Target, the arsenical resistance operon repressor ArsD from Syntrophothermus: MADEKVLVEVFDGKAVAIGCGCSAPCGSDEGCGADISWKEATEKLACDLSRTYGEKVEVKYVDTREKGIKAYPMIQRLAEVGYPFPIISIGGKPRLAGAIDVEQIQSMLDEVLSA

Starting nanobody: EVQLLESGGGLVQAGDSLRLSCAASGRTSSIYAMGWFRQAPGKEREFVAAIRLRSGSTYYADSVKGRFTISRDNAKNTVYLQMNSLKPEDTAIYYCAAAEFLSDNLGHLDVVADYWGQGTQVTVSS

Predicted starting complex, target first:
């Protein structure tokens, strides 16, 4: 096993357009159907983790809308039961859903790397 | 590894209370959520309650809401299920579960649970 590099995968998926009869304007930050792409946030995460861990950690963005979520059965299962994107795996194991929390990810990485 | 040990089950009458405990041992610093599931004979295992260990946020199945309370004692690595106003339909083996997964959605803890206890029997007679 290549234990010199821990893989952090940030899975993005179909943003649920929240169907609503609300009066929110098109393009409103509070509006229904707001799409959030986690790609740019993942690039920022990669920079942040590189500063702390160097080459010990690799960050990969995975858009399940492009690759088909069936290639990632555990991620599919989490999404099907209602866990929100982004879903974050560390070392191939899902560990976090709903946000890119850099401090929390670092805490989890410290545990993995200390093992 | 983490080991989970349930205790506190028993035979009680309808209307009584019981408190279940689940003590976690081993490498517990990696556990972010714990919860309880139950399985009655001939039925599928169902979610009962869950708690995020660091925030204390809780989630309950509708069938137990208002009667059961999950709580934690982080110093003892233990979670509790206080079961009040017990009914015969609460009869089941109660299982403790723990997950190294962090999310606000605790209702499907079974999907992400890494560790399970052996279970403790709760029997509520009418």
């Amino acid at each position: 096993m290549a234990d010199e590099k821990v893989l952090v995968e940030v899975f993005d998926g179909k943003a649920v357009a929240i169907g609503c009869g609300c009066s929110a304007p098109c393009g409103s930050d509070e509006g229904c159907g707001a799409d959030i792409s986690w790609k740019e946030a993942t690039e920022k995460l990669a920079c942040d983790l590189s500063r702390t861990y160097g080459e010990k950690v690799e960050v990969k963005y995975v858009d399940t809308r492009e690759k088909g979520i069936k290639a990632y059965p555990m991620i599919q299962r989490l999404a099907e039961v209602g866990y929100p994107f982004p879903i974050i795996s560390i070392g191939g194991k899902p560990r976090l859903a709903g946000a890119i929390d850099v401090e929390q990810i670092q805490s989890m990485l410290d545990e993995v790397l200390s093992a | 590894e983490v080991q989970l040990l349930e205790s506190g089950g028993g035979l009680v009458q309808a209307g009584d209370s019981l408190r279940l405990s689940c003590a976690a041992s081993g490498r517990t610093s990696s556990i972010y959520a714990m919860g309880w599931f139950r399985q009655a004979p001939g039925k599928e295992r169902e979610f009962v309650a869950a708690i995020r260990l660091r925030s204390g946020s809780t989630y309950y199945a509708d069938s137990v809401k208002g009667r059961f309370t999950i709580s934690r004692d982080n110093a003892k690595n233990t979670v509790y299920l206080q079961m009040n106003s017990l009914k015969p339909e609460d009869t089941a083996i109660y299982y403790c579960a723990a997950a190294e997964f962090l999310s606000d959605n605790l209702g499907h803890l079974d999907v992400v649970a890494d560790y399970w206890g052996q279970g403790t029997q709760v029997t509520v007679s009418s």

The site on ArsD comprised a strand (Lys93 to Ala97), a helix and loop carrying Arg77, Leu78, Val81, Gly82 and Tyr83, and a second helix carrying Gln104 and Met108. The nanobody engaged it mainly through CDR3. Residues are numbered sequentially along each chain, not by an antibody convention. All structures and changes in binding were computed, and none was checked by experiment. Each variant was built on, and compared with, the best design so far, termed the template.

The first replacement was phenylalanine 101 to tyrosine, in CDR3, where the ring had packed against the target's Leu78, Tyr83 and Pro94 to Ala97. The modelled interface deteriorated sharply, and no reliable binding mode emerged. The added hydroxyl probably lacked room or a partner in this largely nonpolar pocket.

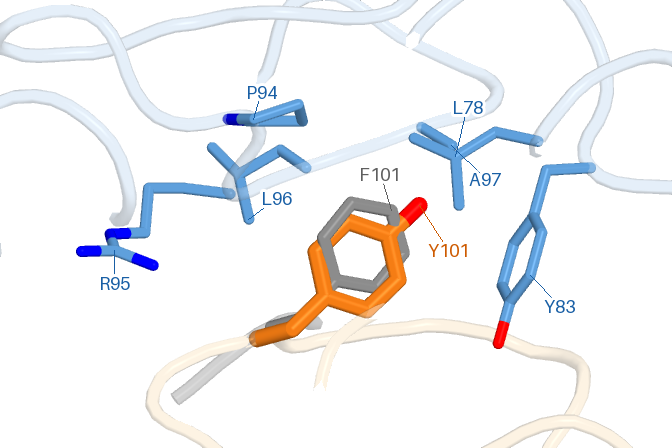
Phenylalanine 101 to tyrosine near the target's Leu78, Tyr83 and Pro94, with the old side chain gray, the new one orange and target residues blue. These views use one predicted model apiece and draw its polar contacts as dashes; a bond that most other predictions lack is treated as absent in the text.

A second variant combined serine 103 to valine, histidine 108 to phenylalanine and aspartate 114 to tryptophan. Ser103 had rested on the target's Tyr83, His108 had hydrogen-bonded to Val81 and Tyr83, and Asp114 had formed a salt bridge with Lys93. The combination was expected to hurt binding severely, and the nanobody could not be placed with confidence. Lost polar contacts may have contributed, but no single replacement could be blamed.

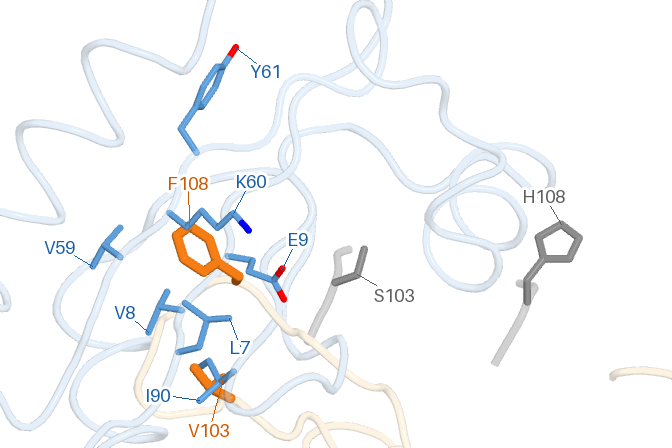
Histidine 108 to phenylalanine and serine 103 to valine, overlaid on the template's pose, with the target's Val8, Tyr61 and Ile90.

Valine 111, which lay against the target's Arg77 and Val81, was changed to aspartate. This was expected to hurt. Asp111 formed a salt bridge with Arg77 but gave up the packing, suggesting that an exposed charge pair was worth less here than nonpolar contact.

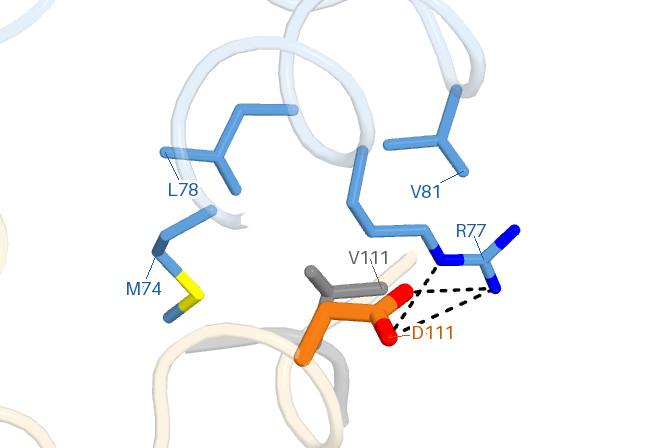
Valine 111 to aspartate beside the target's Arg77 and Val81.

Phenylalanine 101 to glutamine altered the residue seated between the target's Tyr83 and the strand. The modelled interface deteriorated greatly, leaving the complex uncertain. Burying an amide among nonpolar groups probably cost more than it returned.

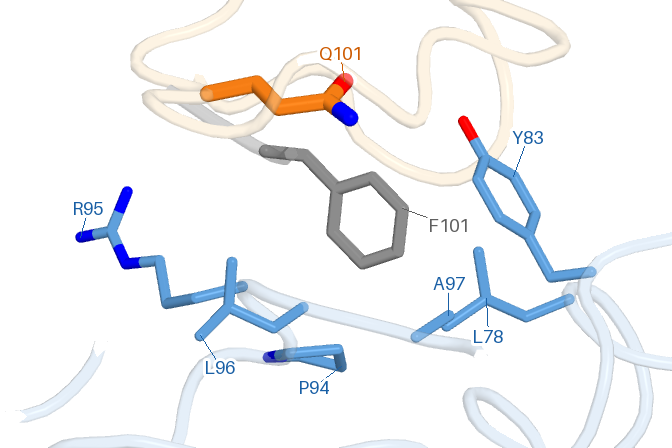
Phenylalanine 101 to glutamine, with the target's Leu78, Tyr83 and Leu96.

Phenylalanine 101 to isoleucine was then joined by leucine 102 to tyrosine and aspartate 114 to glycine. Besides the pocket residue and the Lys93 salt bridge, these involved Leu102, which had paired its backbone with the target's Arg95 and touched Leu96, Gln104 and Met108. Together they were expected to hurt badly. No dependable model resulted, and their effects could not be separated.

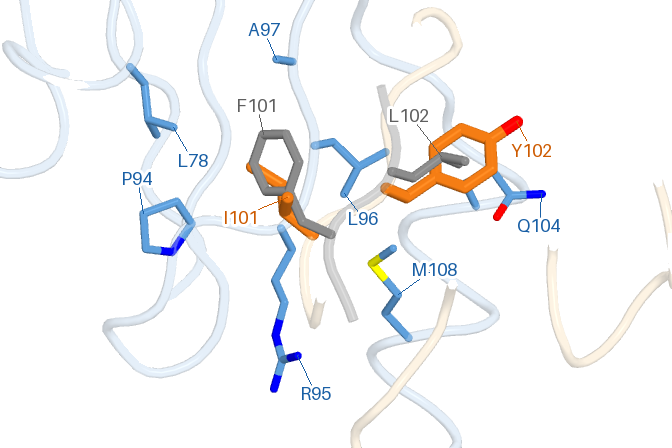
Phenylalanine 101 to isoleucine and leucine 102 to tyrosine near the target's Leu96, Gln104 and Met108.

Another variant carried arginine 54 to serine, phenylalanine 101 to serine and leucine 102 to arginine. Arg54, in CDR2, had only grazed the target's Gln104, whereas the other two lay along the strand. The modelled interface deteriorated markedly, with no settled orientation. Serine would leave the pocket mostly empty, although the other replacements may also have mattered.

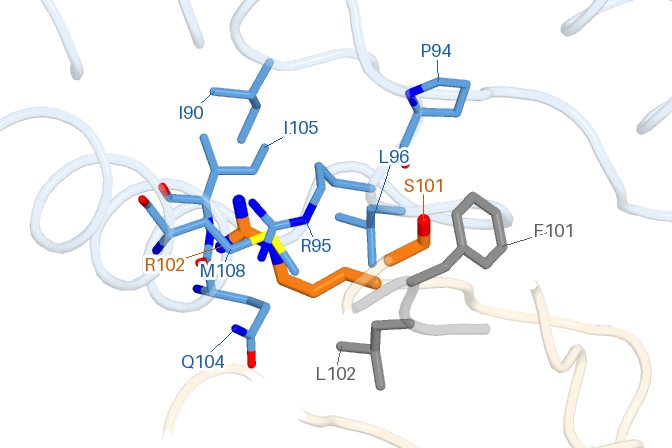
Phenylalanine 101 to serine and leucine 102 to arginine, overlaid on the template's pose, with the target's Arg95, Leu96 and Met108.

Leucine 102 to serine shortened the side chain that had touched the target's Leu96, Gln104 and Met108. The modelled interface improved, and this variant became the template. Ser102 kept the backbone pairing with Arg95, extended it to Ala97 and hydrogen-bonded to Gln104, while the nanobody's Asn105 gained a bond to the Gly82 backbone. The smaller residue probably let CDR3 settle closer to the strand.

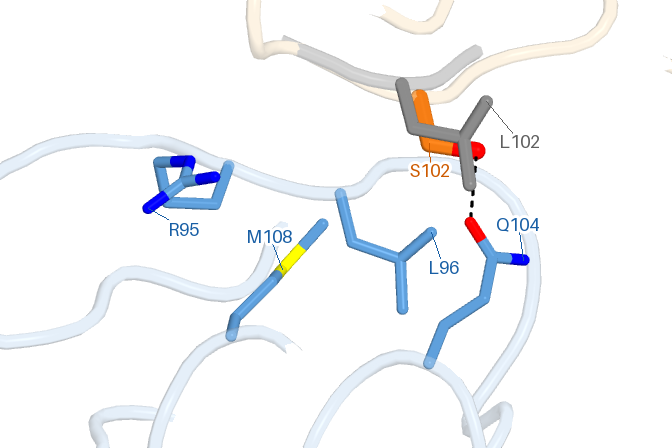
Leucine 102 to serine among the target's Arg95, Leu96, Gln104 and Met108.

Serine 103 to glycine removed a side chain that had leaned on the target's Tyr83. The replacement was expected to hurt. Gly103 made no persistent contact, Ser102 lost its bond to Ala97, and Leu78 was now touched by the nanobody's Val111 instead of Phe101. Added flexibility may have loosened the pairing with the strand.

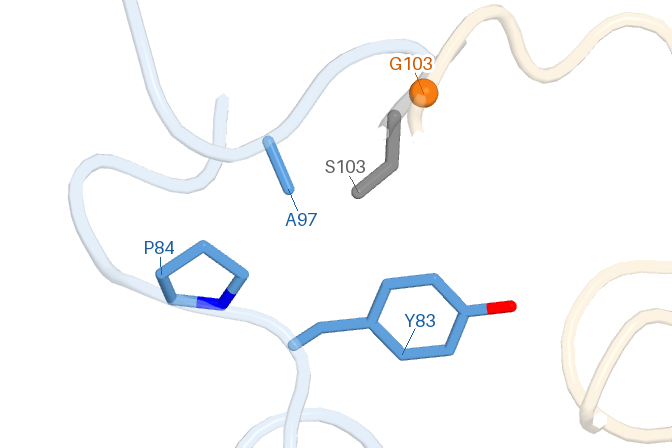
Serine 103 to glycine beside the target's Tyr83, Pro84 and Ala97.

Phenylalanine 101 to aspartate exchanged the ring lying on the target's Leu78, Tyr83 and strand for a carboxylate. A large deterioration of the modelled interface followed, and no credible complex was found. Stripping water from a charge in such a pocket was probably too costly.

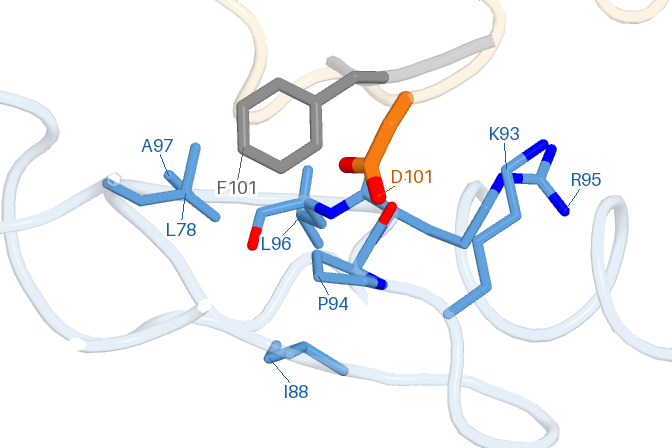
Phenylalanine 101 to aspartate, overlaid on the template's pose, with the target's Leu78, Pro94 and Leu96.

Serine 102, bonded to the target's Arg95, Ala97 and Gln104, was changed to aspartate. The modelled interface was essentially no better or worse, and serine was retained. Asp102 kept both backbone bonds and packed on Leu96, while the nanobody's Tyr32 and Arg54 took over hydrogen bonding to Gln104. Backbone pairing thus seemed to matter more than which residue bonded to Gln104.

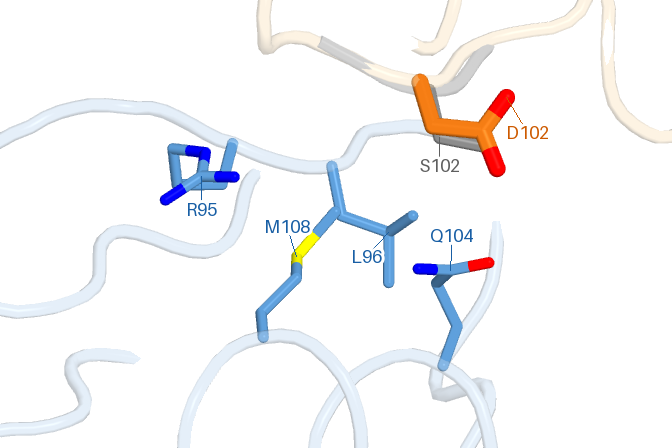
Serine 102 to aspartate near the target's Arg95, Leu96 and Gln104.

In CDR1, tyrosine 32 to leucine replaced a ring that had packed against the target's Gln104 and Met108. This variant was expected to hurt binding. Leu32 scarcely reached either residue, presumably because it was too short to span the gap to the helix.

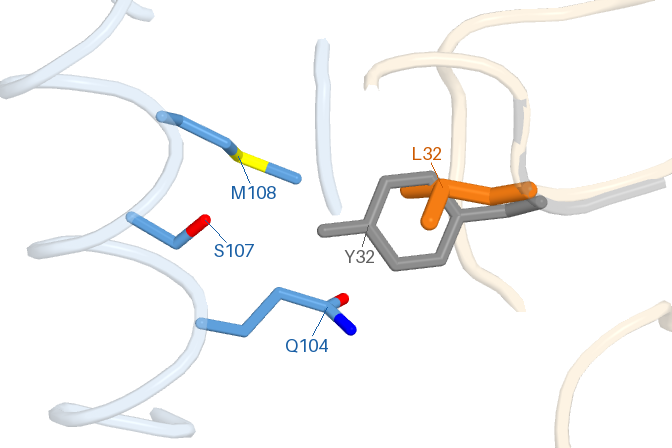
Tyrosine 32 to leucine facing the target's Gln104, Ser107 and Met108.

Serine 29 to threonine, phenylalanine 101 to serine and serine 103 to glycine were made together. Ser29 had brushed the target's Glu111, Phe101 had filled the pocket, and Ser103 had touched Tyr83. The modelled interface deteriorated severely and could not be defined reliably. Gly103 had already been unfavorable alone, and emptying the pocket probably added to the damage.

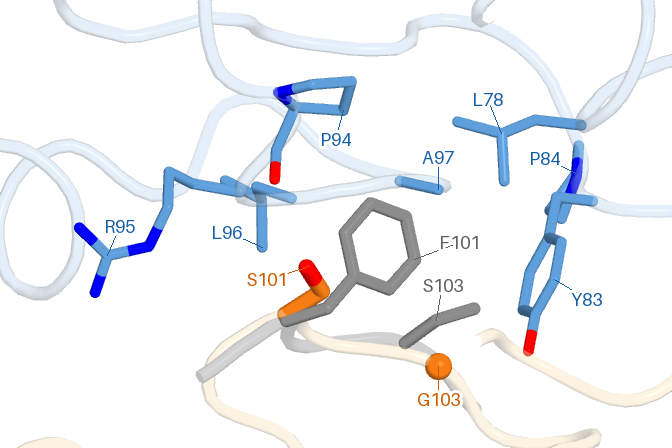
Phenylalanine 101 to serine and serine 103 to glycine, overlaid on the template's pose, with the target's Leu78, Tyr83 and Ala97.

Asparagine 105 to tyrosine changed a CDR3 residue that had hydrogen-bonded to the target's Gly82 and Tyr83. It was expected to help and was carried forward. Tyr105 packed across Val81, Gly82 and Tyr83 and bonded to the Val81 backbone. The nanobody's Ser103 gained packing and a hydrogen bond at Ala97, although Tyr32 lost its packing on Gln104. The broad ring probably covered the target's loop better than the small amide had.

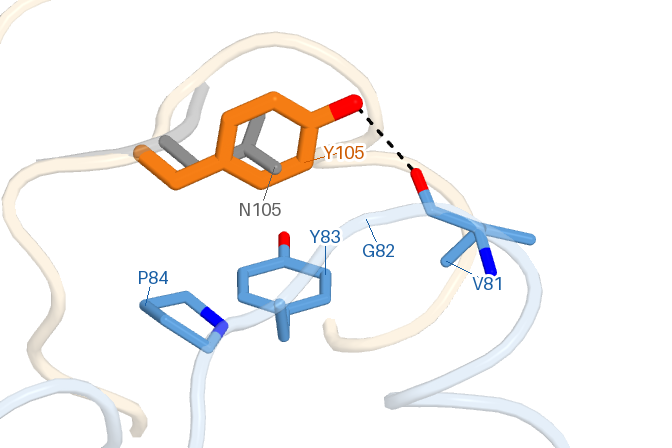
Asparagine 105 to tyrosine against the target's Val81, Gly82 and Tyr83.

The next variant combined alanine 33 to threonine, phenylalanine 101 to leucine and aspartate 110 to glutamate. Of the old residues, only Phe101, in the pocket, had consistently touched the target. The modelled interface improved, and all three replacements entered the template. Leu101 packed on Tyr83 and Pro94 to Leu96 but no longer on Leu78 or Ala97, while Thr33 and Glu110 made no lasting contact. The nanobody's Tyr32 and Arg54 gained packing on Gln104 and Glu100 on Arg95, whereas His108 lost its bond to Tyr83. Leucine apparently satisfied the pocket's preference for hydrocarbon, but the gain could not be assigned to one replacement.

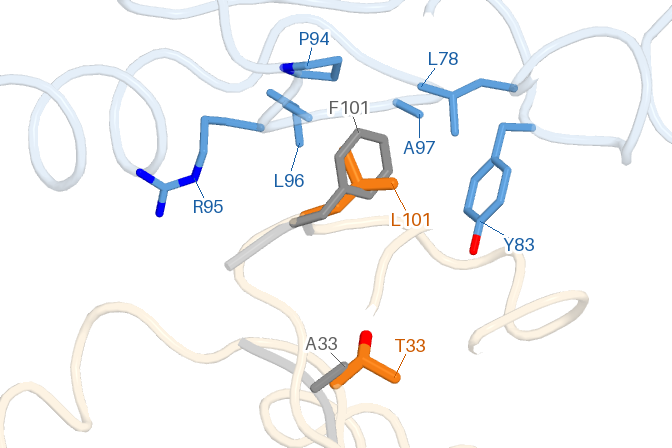
Phenylalanine 101 to leucine and alanine 33 to threonine, with the target's Tyr83, Pro94 and Leu96.

Glutamate 100 to leucine was tested with serine 102 to asparagine and valine 112 to proline. Glu100 had engaged the target's Lys93 and Arg95, Ser102 the strand and Gln104, and Val112 the Tyr83 ring. The set was expected to hurt considerably, and the nanobody's position became uncertain. Loss of the Lys93 salt bridge and distortion of CDR3 by proline were both plausible causes.

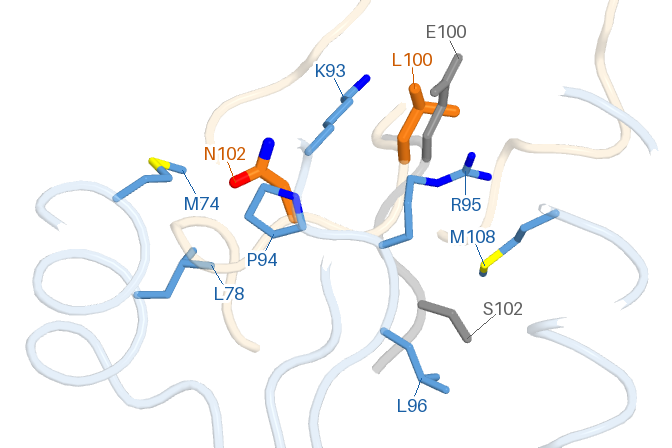
Serine 102 to asparagine and glutamate 100 to leucine, overlaid on the template's pose, with the target's Lys93, Arg95 and Leu96.

Serine 29 to aspartate and leucine 109 to histidine accompanied leucine 101 to glutamine. The first two positions had made only glancing contact with the target's Glu111 and Tyr83, respectively, while Leu101 had occupied the pocket. The modelled interface deteriorated steeply, with no trustworthy arrangement. Glutamine 101 had done the same alone, making it the likeliest cause.

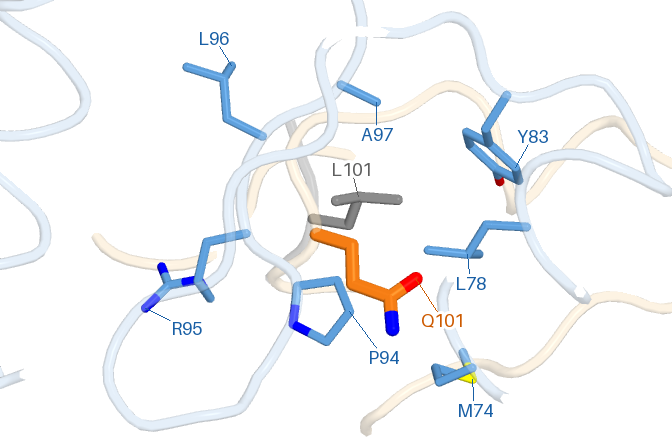
Leucine 101 to glutamine, overlaid on the template's pose, with the target's Tyr83, Pro94 and Leu96.

Arginine 27 to serine, leucine 101 to tyrosine and serine 102 to threonine formed a further variant. Arg27 had lain at the edge of the target's Glu111, and the other two against the strand. This was expected to hurt greatly and yielded no convincing complex. Tyrosine 101 may have sufficed to explain it, as in the first variant.

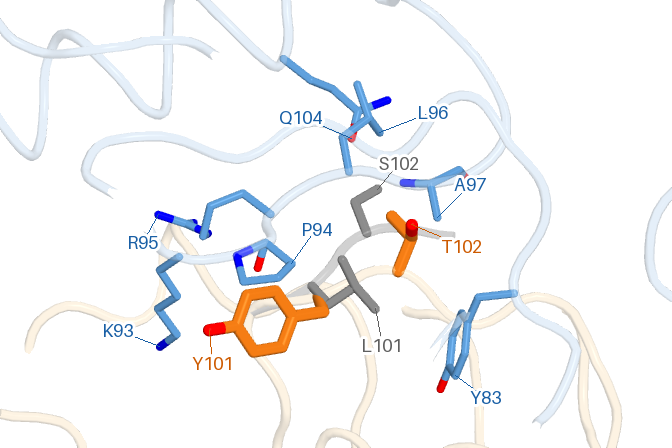
Leucine 101 to tyrosine and serine 102 to threonine, overlaid on the template's pose, with the target's Tyr83, Arg95 and Gln104.

The best design overall therefore carried Thr33, Leu101, Ser102, Tyr105 and Glu110. Its interface was modelled with confidence and was greatly improved over the starting one.

Final nanobody: EVQLLESGGGLVQAGDSLRLSCAASGRTSSIYTMGWFRQAPGKEREFVAAIRLRSGSTYYADSVKGRFTISRDNAKNTVYLQMNSLKPEDTAIYYCAAAELSSDYLGHLEVVADYWGQGTQVTVSS

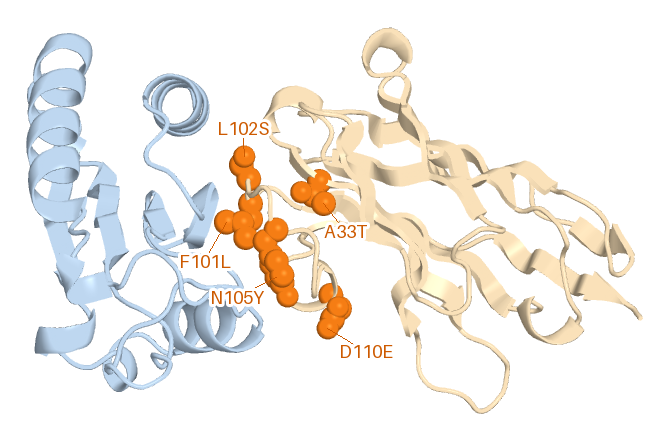
The final complex, with ArsD pale blue, the nanobody pale orange and the side chains that differ from the start as orange spheres.

The predictions favored a binder whose CDR3 paired with the target's strand at Arg95 and Ala97 and enclosed Tyr83. Position 101 called for leucine or phenylalanine, position 102 for a small residue such as serine or aspartate, and position 103 for serine over glycine. Tyrosine 105 suited the target's Val81 to Tyr83, valine 111 its Arg77 and Val81, and tyrosine 32 its Gln104 and Met108. The nanobody's Glu100 and Asp114 paired with Lys93 in the final model, although neither was tested alone. The predictions argued most strongly against polar or charged groups at position 101, even a tyrosine hydroxyl, and also against shortening residue 32 or trading the packing at 111 for a salt bridge.